The binder covered a surface of short strands, a helical turn and an adjoining loop, where lysines lay beside hydrophobic side chains. This surface belonged to a heavy metal transporter from Bacillota, possibly a single domain of it, and the binder was a nanobody (VHH).

Target sequence: MKKIVKIENLDCANCAAKLERALNKIDGVSVNINFMAMKMALECADENYAAAAEEVRAVAARVLPECSFKGL

Starting nanobody sequence: QVQLVESGGGLVQAGGSLRLSCTASGYDGPISIMAWYRQAPGKERELVAAINKRGNILYADSVKGRFTISRDNTKNTVSLQMDSLKPEDTAVYYCNATLVRDGYYDEPEFWGQGTQVTVSS

Structure prediction before any mutation:
């Protein structure tokens, strides 16, 4: 499955790259962050989405606590 | 239907300056991302600079410190001030407008016709 999530308060390109790298370390998850569009594409197996979304929130809260994710 | 009109290209000697301008029409409200790309003969089109409606900016490493992008959201106009020009900046420069829609990964793009910039040594 593929889900498009809006990122709020993303204003640093290096920070976006750091977050993308951190999220891609999650097993079974593929993430692409488009800094200019302030969007994240999340790919995972359909049955794993709920667990993947929780892990994404946890990692993001540690890496960029000021950012919020709409549609995750 | 978004339409883009570029201006400001031309011939300039190395070390000189040019200012490119592009105005988007046919869209109600500020365009999500406006950008300049360039394509030199025998090379692929490459991003030069981009600015979104929030004011976040990206530059290609090759132009940082020499080029400045700016925008006027009320007119949907993007400008590229090009200083300290080098012969390797010679290319056709294209204006790009990208629309971002919440919840979609498709981002429709619109392109200008291009304006030639030639930097002589």
């Amino acid at each position: 499955m593929k889900k498009i999530v809006k990122i709020e308060n993303l204003d640093c390109a290096n920070c976006a790259a750091k977050l993308e790298r951190a999220l891609n370390k999650i097993d079974g998850v593929s993430v692409n962050i488009n800094f200019m569009a302030m969007k994240m594409a999340l790919e995972c197996a359909d049955e794993n989405y709920a667990a993947a979304a929780e892990e994404v929130r946890a990692v993001a809260a540690r890496v960029l606590p000021e950012c919020s994710f709409k549609g995750l | 239907q978004v339409q883009l009109v570029e201006s400001g290209g031309g011939l300039v000697q190395a070390g000189g300056s040019l200012r490119l301008s592009c105005t988007a029409s046919g869209y109600d409200g500020p365009i999500s991302i406006m950008a300049w790309y360039r394509q030199a003969p025998g090379k692929e089109r490459e991003l030069v600079a981009a600015i979104n409606k929030r004011g976040n900016i990206l530059y290609a490493d090759s132009v940082k410190g020499r080029f400045t992008i700016s925008r006027d959201n009320t007119k949907n106009t993007v400008s590229l001030q090009m200083d300290s020009l080098k012969p390797e900046d010679t290319a056709v420069y294209y204006c790009n407008a990208t629309l971002v829609r919440d919840g979609y990964y498709d981002e429709p793009e619109f392109w200008g016709q291009g304006t030639q910039v030639t930097v002589s040594s």

Structures, and whether a swap strengthened, weakened or maintained binding, were computed rather than measured. Residues were numbered sequentially along each chain, not by an antibody scheme. Each mutant was made from, and compared with, the best design up to that point, called the parent.

In the starting model, the binder's I33 in CDR1 and N52, R54, N56 and L58 in CDR2 gathered around the target's helical turn (F35, M36 and A37) and neighboring M38. CDR3 extended across the target's strands, meeting I4, N34 and the lysines K2, K6 and K39.

Modeling suggested that, upon the CDR3 swap V100W, the binder lost affinity for the target. The valine had rested against target A37 and K39, whereas the mutant could not be placed reliably. An indole may have been too large for a space that accommodated a small branched side chain.

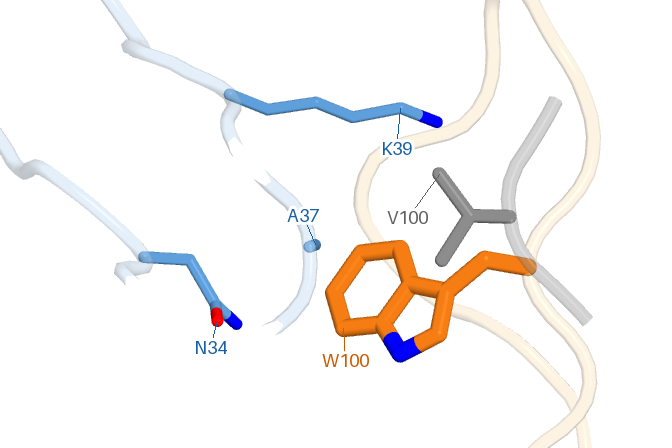
V100W is shown near target N34, A37 and K39, with the old side chain in gray, the new one in orange and target residues in blue. Throughout, dashed lines are the polar contacts of just the one model drawn; the text counts only contacts that most of the models share.

For binding to the target, N52W/Y104Q was predicted to be harmful. In the parent, N52 lay against target M36 and hydrogen-bonded to its backbone, while Y104 in CDR3 made a backbone hydrogen bond to target K39. No dependable model of the mutant complex emerged. Because a backbone bond can survive a change of side chain, suspicion fell more on N52W, although the swaps were not separated.

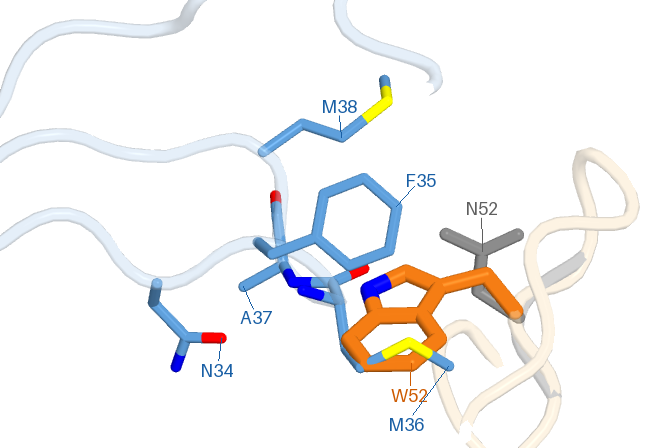
N52W is shown near target F35, M36 and A37, with the mutant superimposed on the parent's pose.

By the calculations, N52F/Y104M amounted to a loss for binding. The same contacts with target M36 and K39 were at stake, and the binding mode was again uncertain. Phenylalanine, like tryptophan, put a bulky ring in place of a small amide, a plausible cause, though Y104M may have contributed.

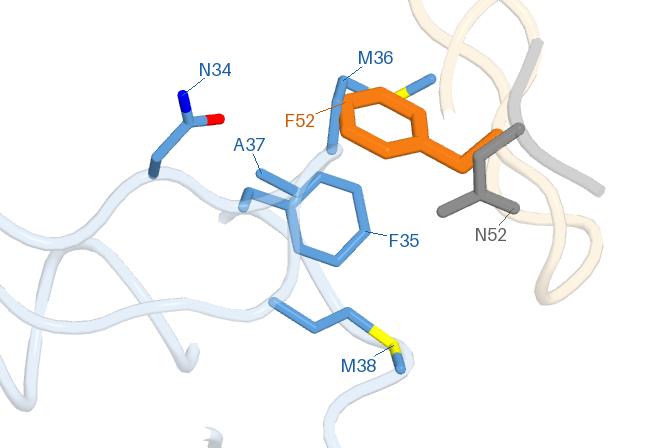
N52F is overlaid on the parent's pose beside target residues N34 to M38.

The Y105W mutant showed better predicted binding. At this CDR3 position, tyrosine had reached only target K2 and I4. Tryptophan kept both and spread over N32, I33, N34, K39, M40 and A41 of the target's strands. The broader ring apparently outweighed two losses elsewhere: binder D102 no longer sat snugly against target K6, and binder E107 lost its hydrogen bond to target N34. This mutant became the parent.

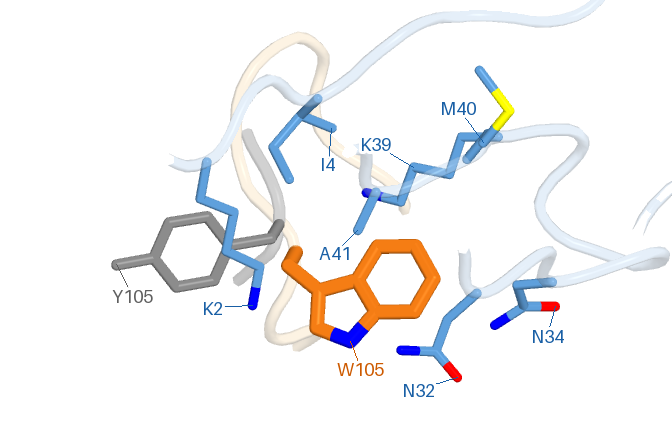
Y105W is shown with target K2, I4, N32, N34, K39, M40 and A41.

Once I33V/N52P was introduced, the binder was expected to hold the target far more loosely. Binder I33 had contacted target M36 and A37, next to the hydrogen bond from N52. The mutant had no trustworthy placement. Valine shortened a hydrophobic side chain, while proline removed the amide and constrained the CDR2 backbone, so either could have weakened the grip on the helical turn.

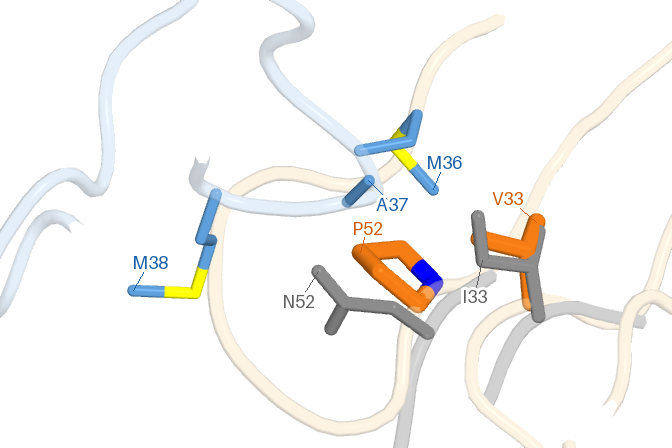
I33V/N52P is superimposed on the parent's pose near target M36, A37 and M38.

Modeling indicated that A50Y/W105T cost the binder a great deal of affinity. A50 in CDR2 had only grazed target M36, whereas W105 had covered a broad patch of the strands. The new contacts could not be established. Threonine was presumably too small to replace the indole, and tyrosine may have crowded the helical turn.

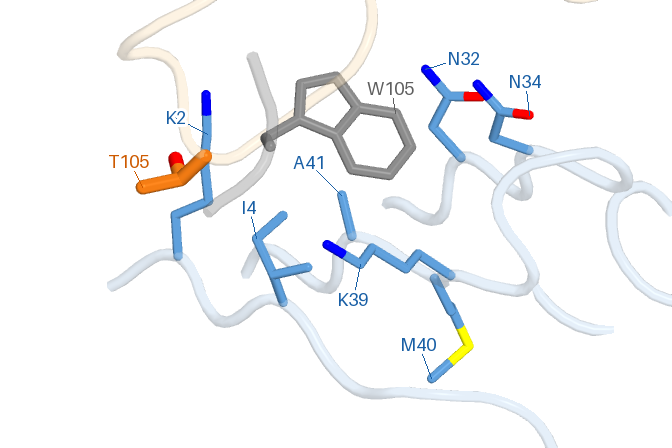
W105T is shown against the target strands, including K2, I4, N32 and K39.

The CDR2 pair R54Y/L58P was computed to be detrimental to binding. Tyrosine preserved the arginine's contact with target M38. Proline, however, touched only M36, where leucine had met both F35 and M36 of the target, and binder N56 lost its hydrogen bond to the backbone of target L10. These losses hinted that proline had disturbed the fit of CDR2.

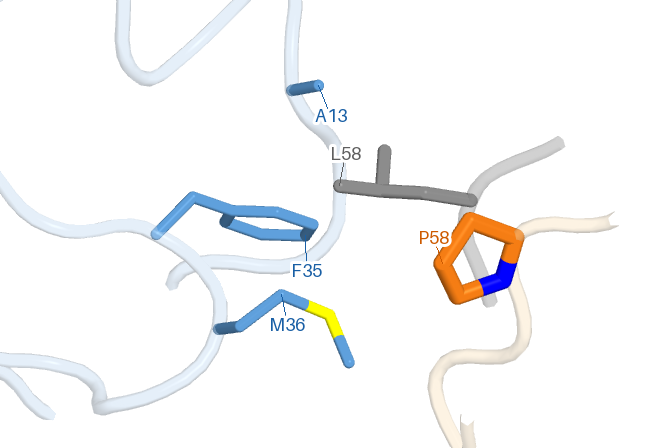
L58P is shown with target A13, F35 and M36.

As modeled, R54Y/E107W represented a large loss for binding. In the parent, R54 lay against target M38, and E107 in CDR3 formed a salt bridge with target K39. The mutant's orientation was unresolved, but a neutral tryptophan could not have kept that charge pair, which offered one likely explanation.

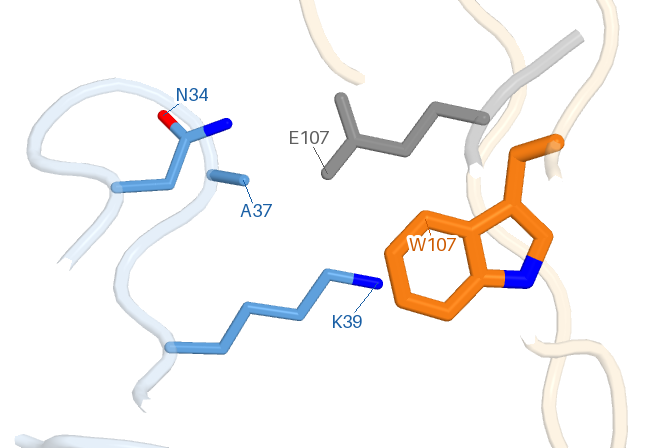
E107W is overlaid on the parent's pose beside target N34, A37 and K39.

The N52L/N56D mutant showed much poorer predicted binding. Both CDR2 asparagines had hydrogen-bonded to the target backbone, N52 at M36 and N56 at L10, and N56 had also leaned on target F35. No reliable complex was obtained. Neither leucine nor a charged aspartate has a side-chain hydrogen-bond donor, so both anchors may have been lost together.

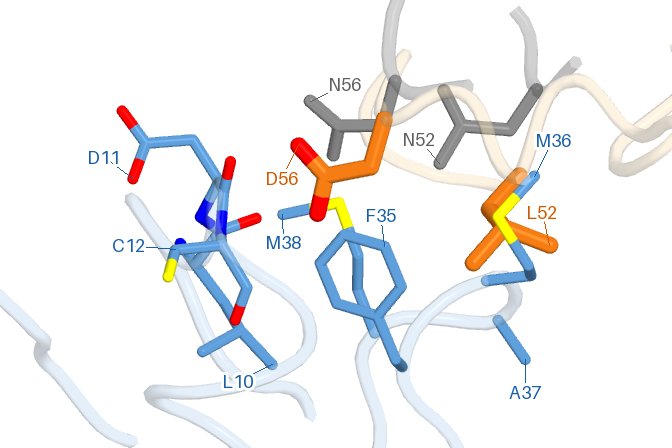
N52L/N56D is superimposed on the parent's pose near target L10, D11, F35 and M36.

With R54Y alone in place, the binder was predicted to bind the target about as before. Tyrosine met target M38 as arginine had, and binder N56 gained a contact with target D11. This tolerance suggested that L58P and E107W had driven the losses in the earlier pairs containing R54Y. The swap was not carried forward.

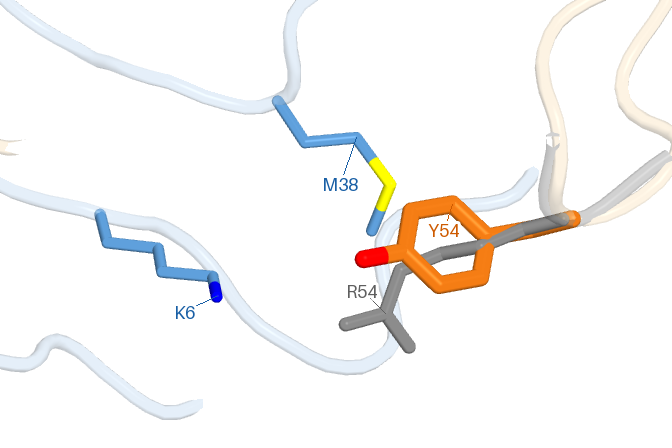
R54Y is shown with target K6 and M38.

Modeling suggested that, upon W105E/E107D, the binder gained affinity. E105 gave up most of the tryptophan's footprint but stayed against target K2 and I4 and formed a salt bridge with K2. The shorter D107 retained the bridge to target K39. Elsewhere, binder D102 regained close contact with target K6, and N56 reached target D11. Charge pairing plausibly suited these lysine-rich strands, although neither swap could be credited alone. Both passed into the new parent.

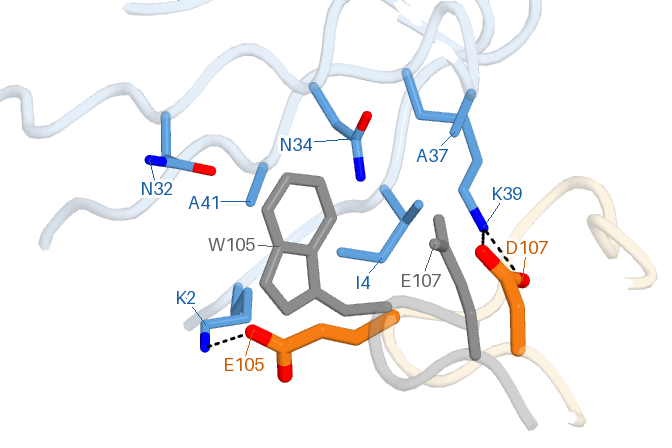
W105E/E107D is shown with target K2, I4, N34 and K39 among the surrounding residues.

For predicted binding, the CDR2 pair I51M/N56L was unfavorable. Position 51 scarcely reached target M36 with either side chain. Leucine at 56 maintained the contacts with target D11 and F35 but lacked the hydrogen bond to the L10 backbone. That missing bond was the most evident explanation, though an effect of I51M within the nanobody was not excluded.

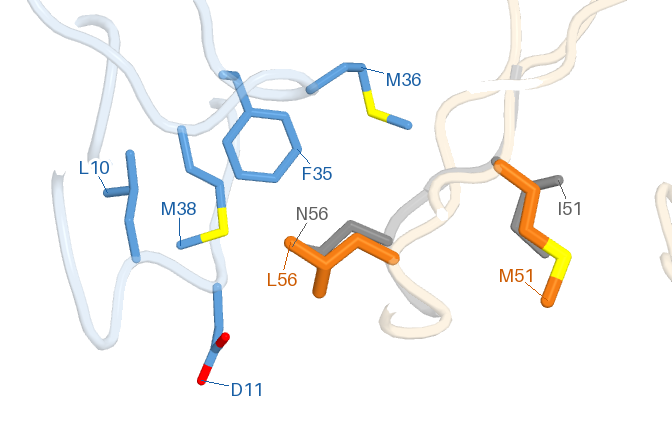
I51M/N56L is shown with target L10, D11, F35, M36 and M38.

The calculations made D102E/E105W a gain for binding. The restored tryptophan traded the salt bridge with target K2 for its earlier broad coverage of the strands. E102 only brushed target K6, with which aspartate had made both close contact and a salt bridge. Coverage by the indole, now alongside D107, seemed to outweigh the two lost charge pairs, but the share of each swap was unknown. The mutant became the parent.

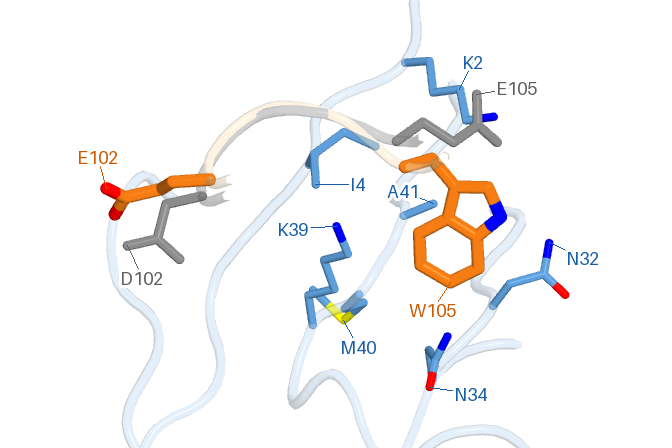
D102E/E105W is shown with target K2, I4, N32, N34, K39, M40 and A41.

The L58G mutant showed poorer computed binding. Leucine had nestled against target F35 and M36, whereas glycine left only a marginal contact with M36. Removing the side chain probably uncovered this hydrophobic patch and may also have made CDR2 more flexible.

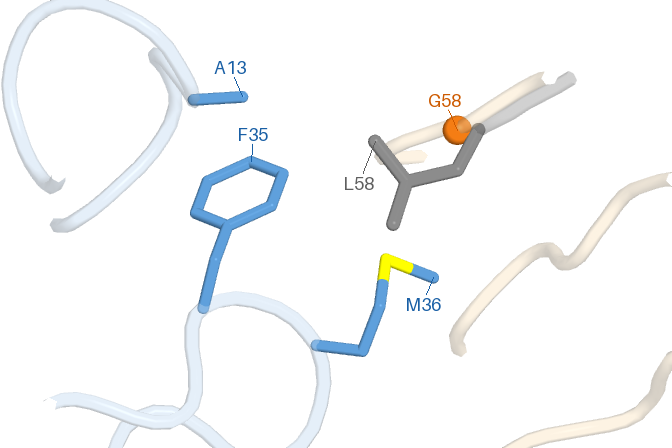
L58G is shown beside target A13, F35 and M36.

Once I33F/L58V was introduced, the binder was modeled as binding more loosely. Binder F33 still met target M36 and A37, V58 still met target F35 and M36, and binder A50 came into closer contact with M36. The contacts therefore did not explain the decline, although a poorer match of shapes was possible.

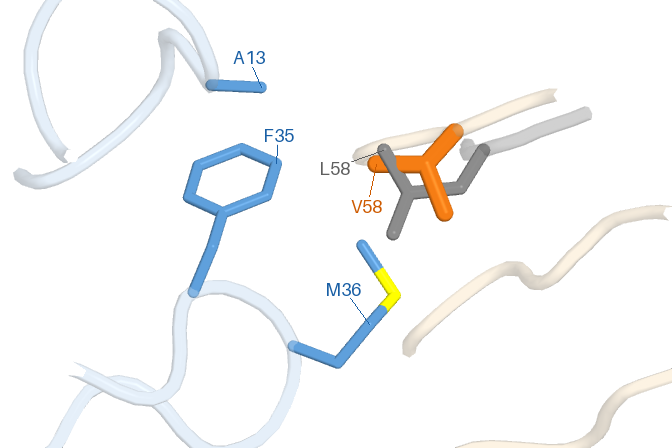
L58V is shown near target A13, F35 and M36.

Modeling suggested that N52F on its own caused a large loss of affinity. The ring still lay against target M36, but the hydrogen bond to its backbone was gone. Binder I33 also lost target A37, R54 lost target M38, and N56 lost its bond to target L10. The small amide thus appeared to help seat the neighboring residues, consistent with the predicted decline of every mutant in which N52 was replaced.

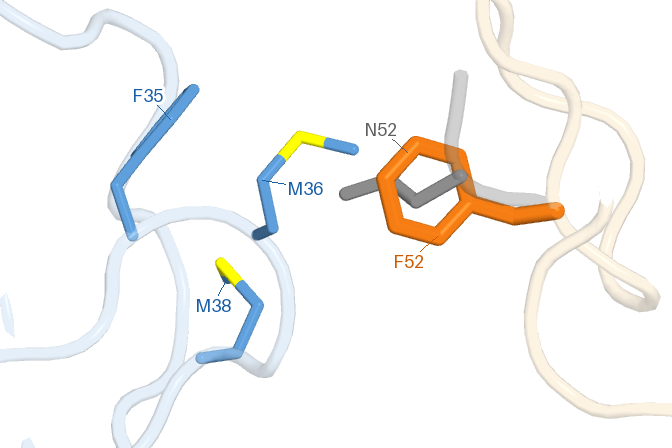
N52F is shown with target F35, M36 and M38.

The best design overall was the parent produced by D102E/E105W, which differed from the starting nanobody by D102E/Y105W/E107D. It was predicted to bind far better than the start, and its interface was modeled with confidence. In that model, binder R54 also formed a salt bridge with target D11, and binder R101 joined Y104 in making backbone hydrogen bonds to target K39.

Final nanobody sequence: QVQLVESGGGLVQAGGSLRLSCTASGYDGPISIMAWYRQAPGKERELVAAINKRGNILYADSVKGRFTISRDNTKNTVSLQMDSLKPEDTAVYYCNATLVREGYWDDPEFWGQGTQVTVSS

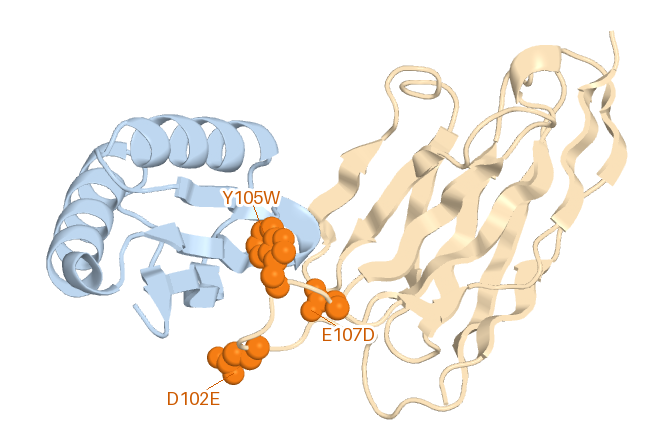
The final complex is shown with the target in pale blue, the binder in pale orange and the side chains that differ from the start as orange spheres.

Around the target's helical turn and adjoining loop, the predictions favored keeping the binder's original chemistry. This meant small amides at 52 and 56 to bond with the target backbone, and aliphatic side chains, isoleucine at 33 and leucine at 58, against target F35, M36 and A37. The evidence was firmest for 52 and 58, which were each changed alone. Position 54 accepted either arginine or tyrosine against target M38.

Across the strands, the predictions favored a compact valine at binder position 100, an acidic residue at 107 facing target K39, and a broad tryptophan at 105, where glutamate paired with target K2 was an alternative alongside D107. A salt bridge from 102 appeared dispensable. They argued against bulky aromatics at 52, 100 or 107, against glycine or proline at 58, and against giving up hydrogen bonds to the target backbone for hydrophobic contact alone.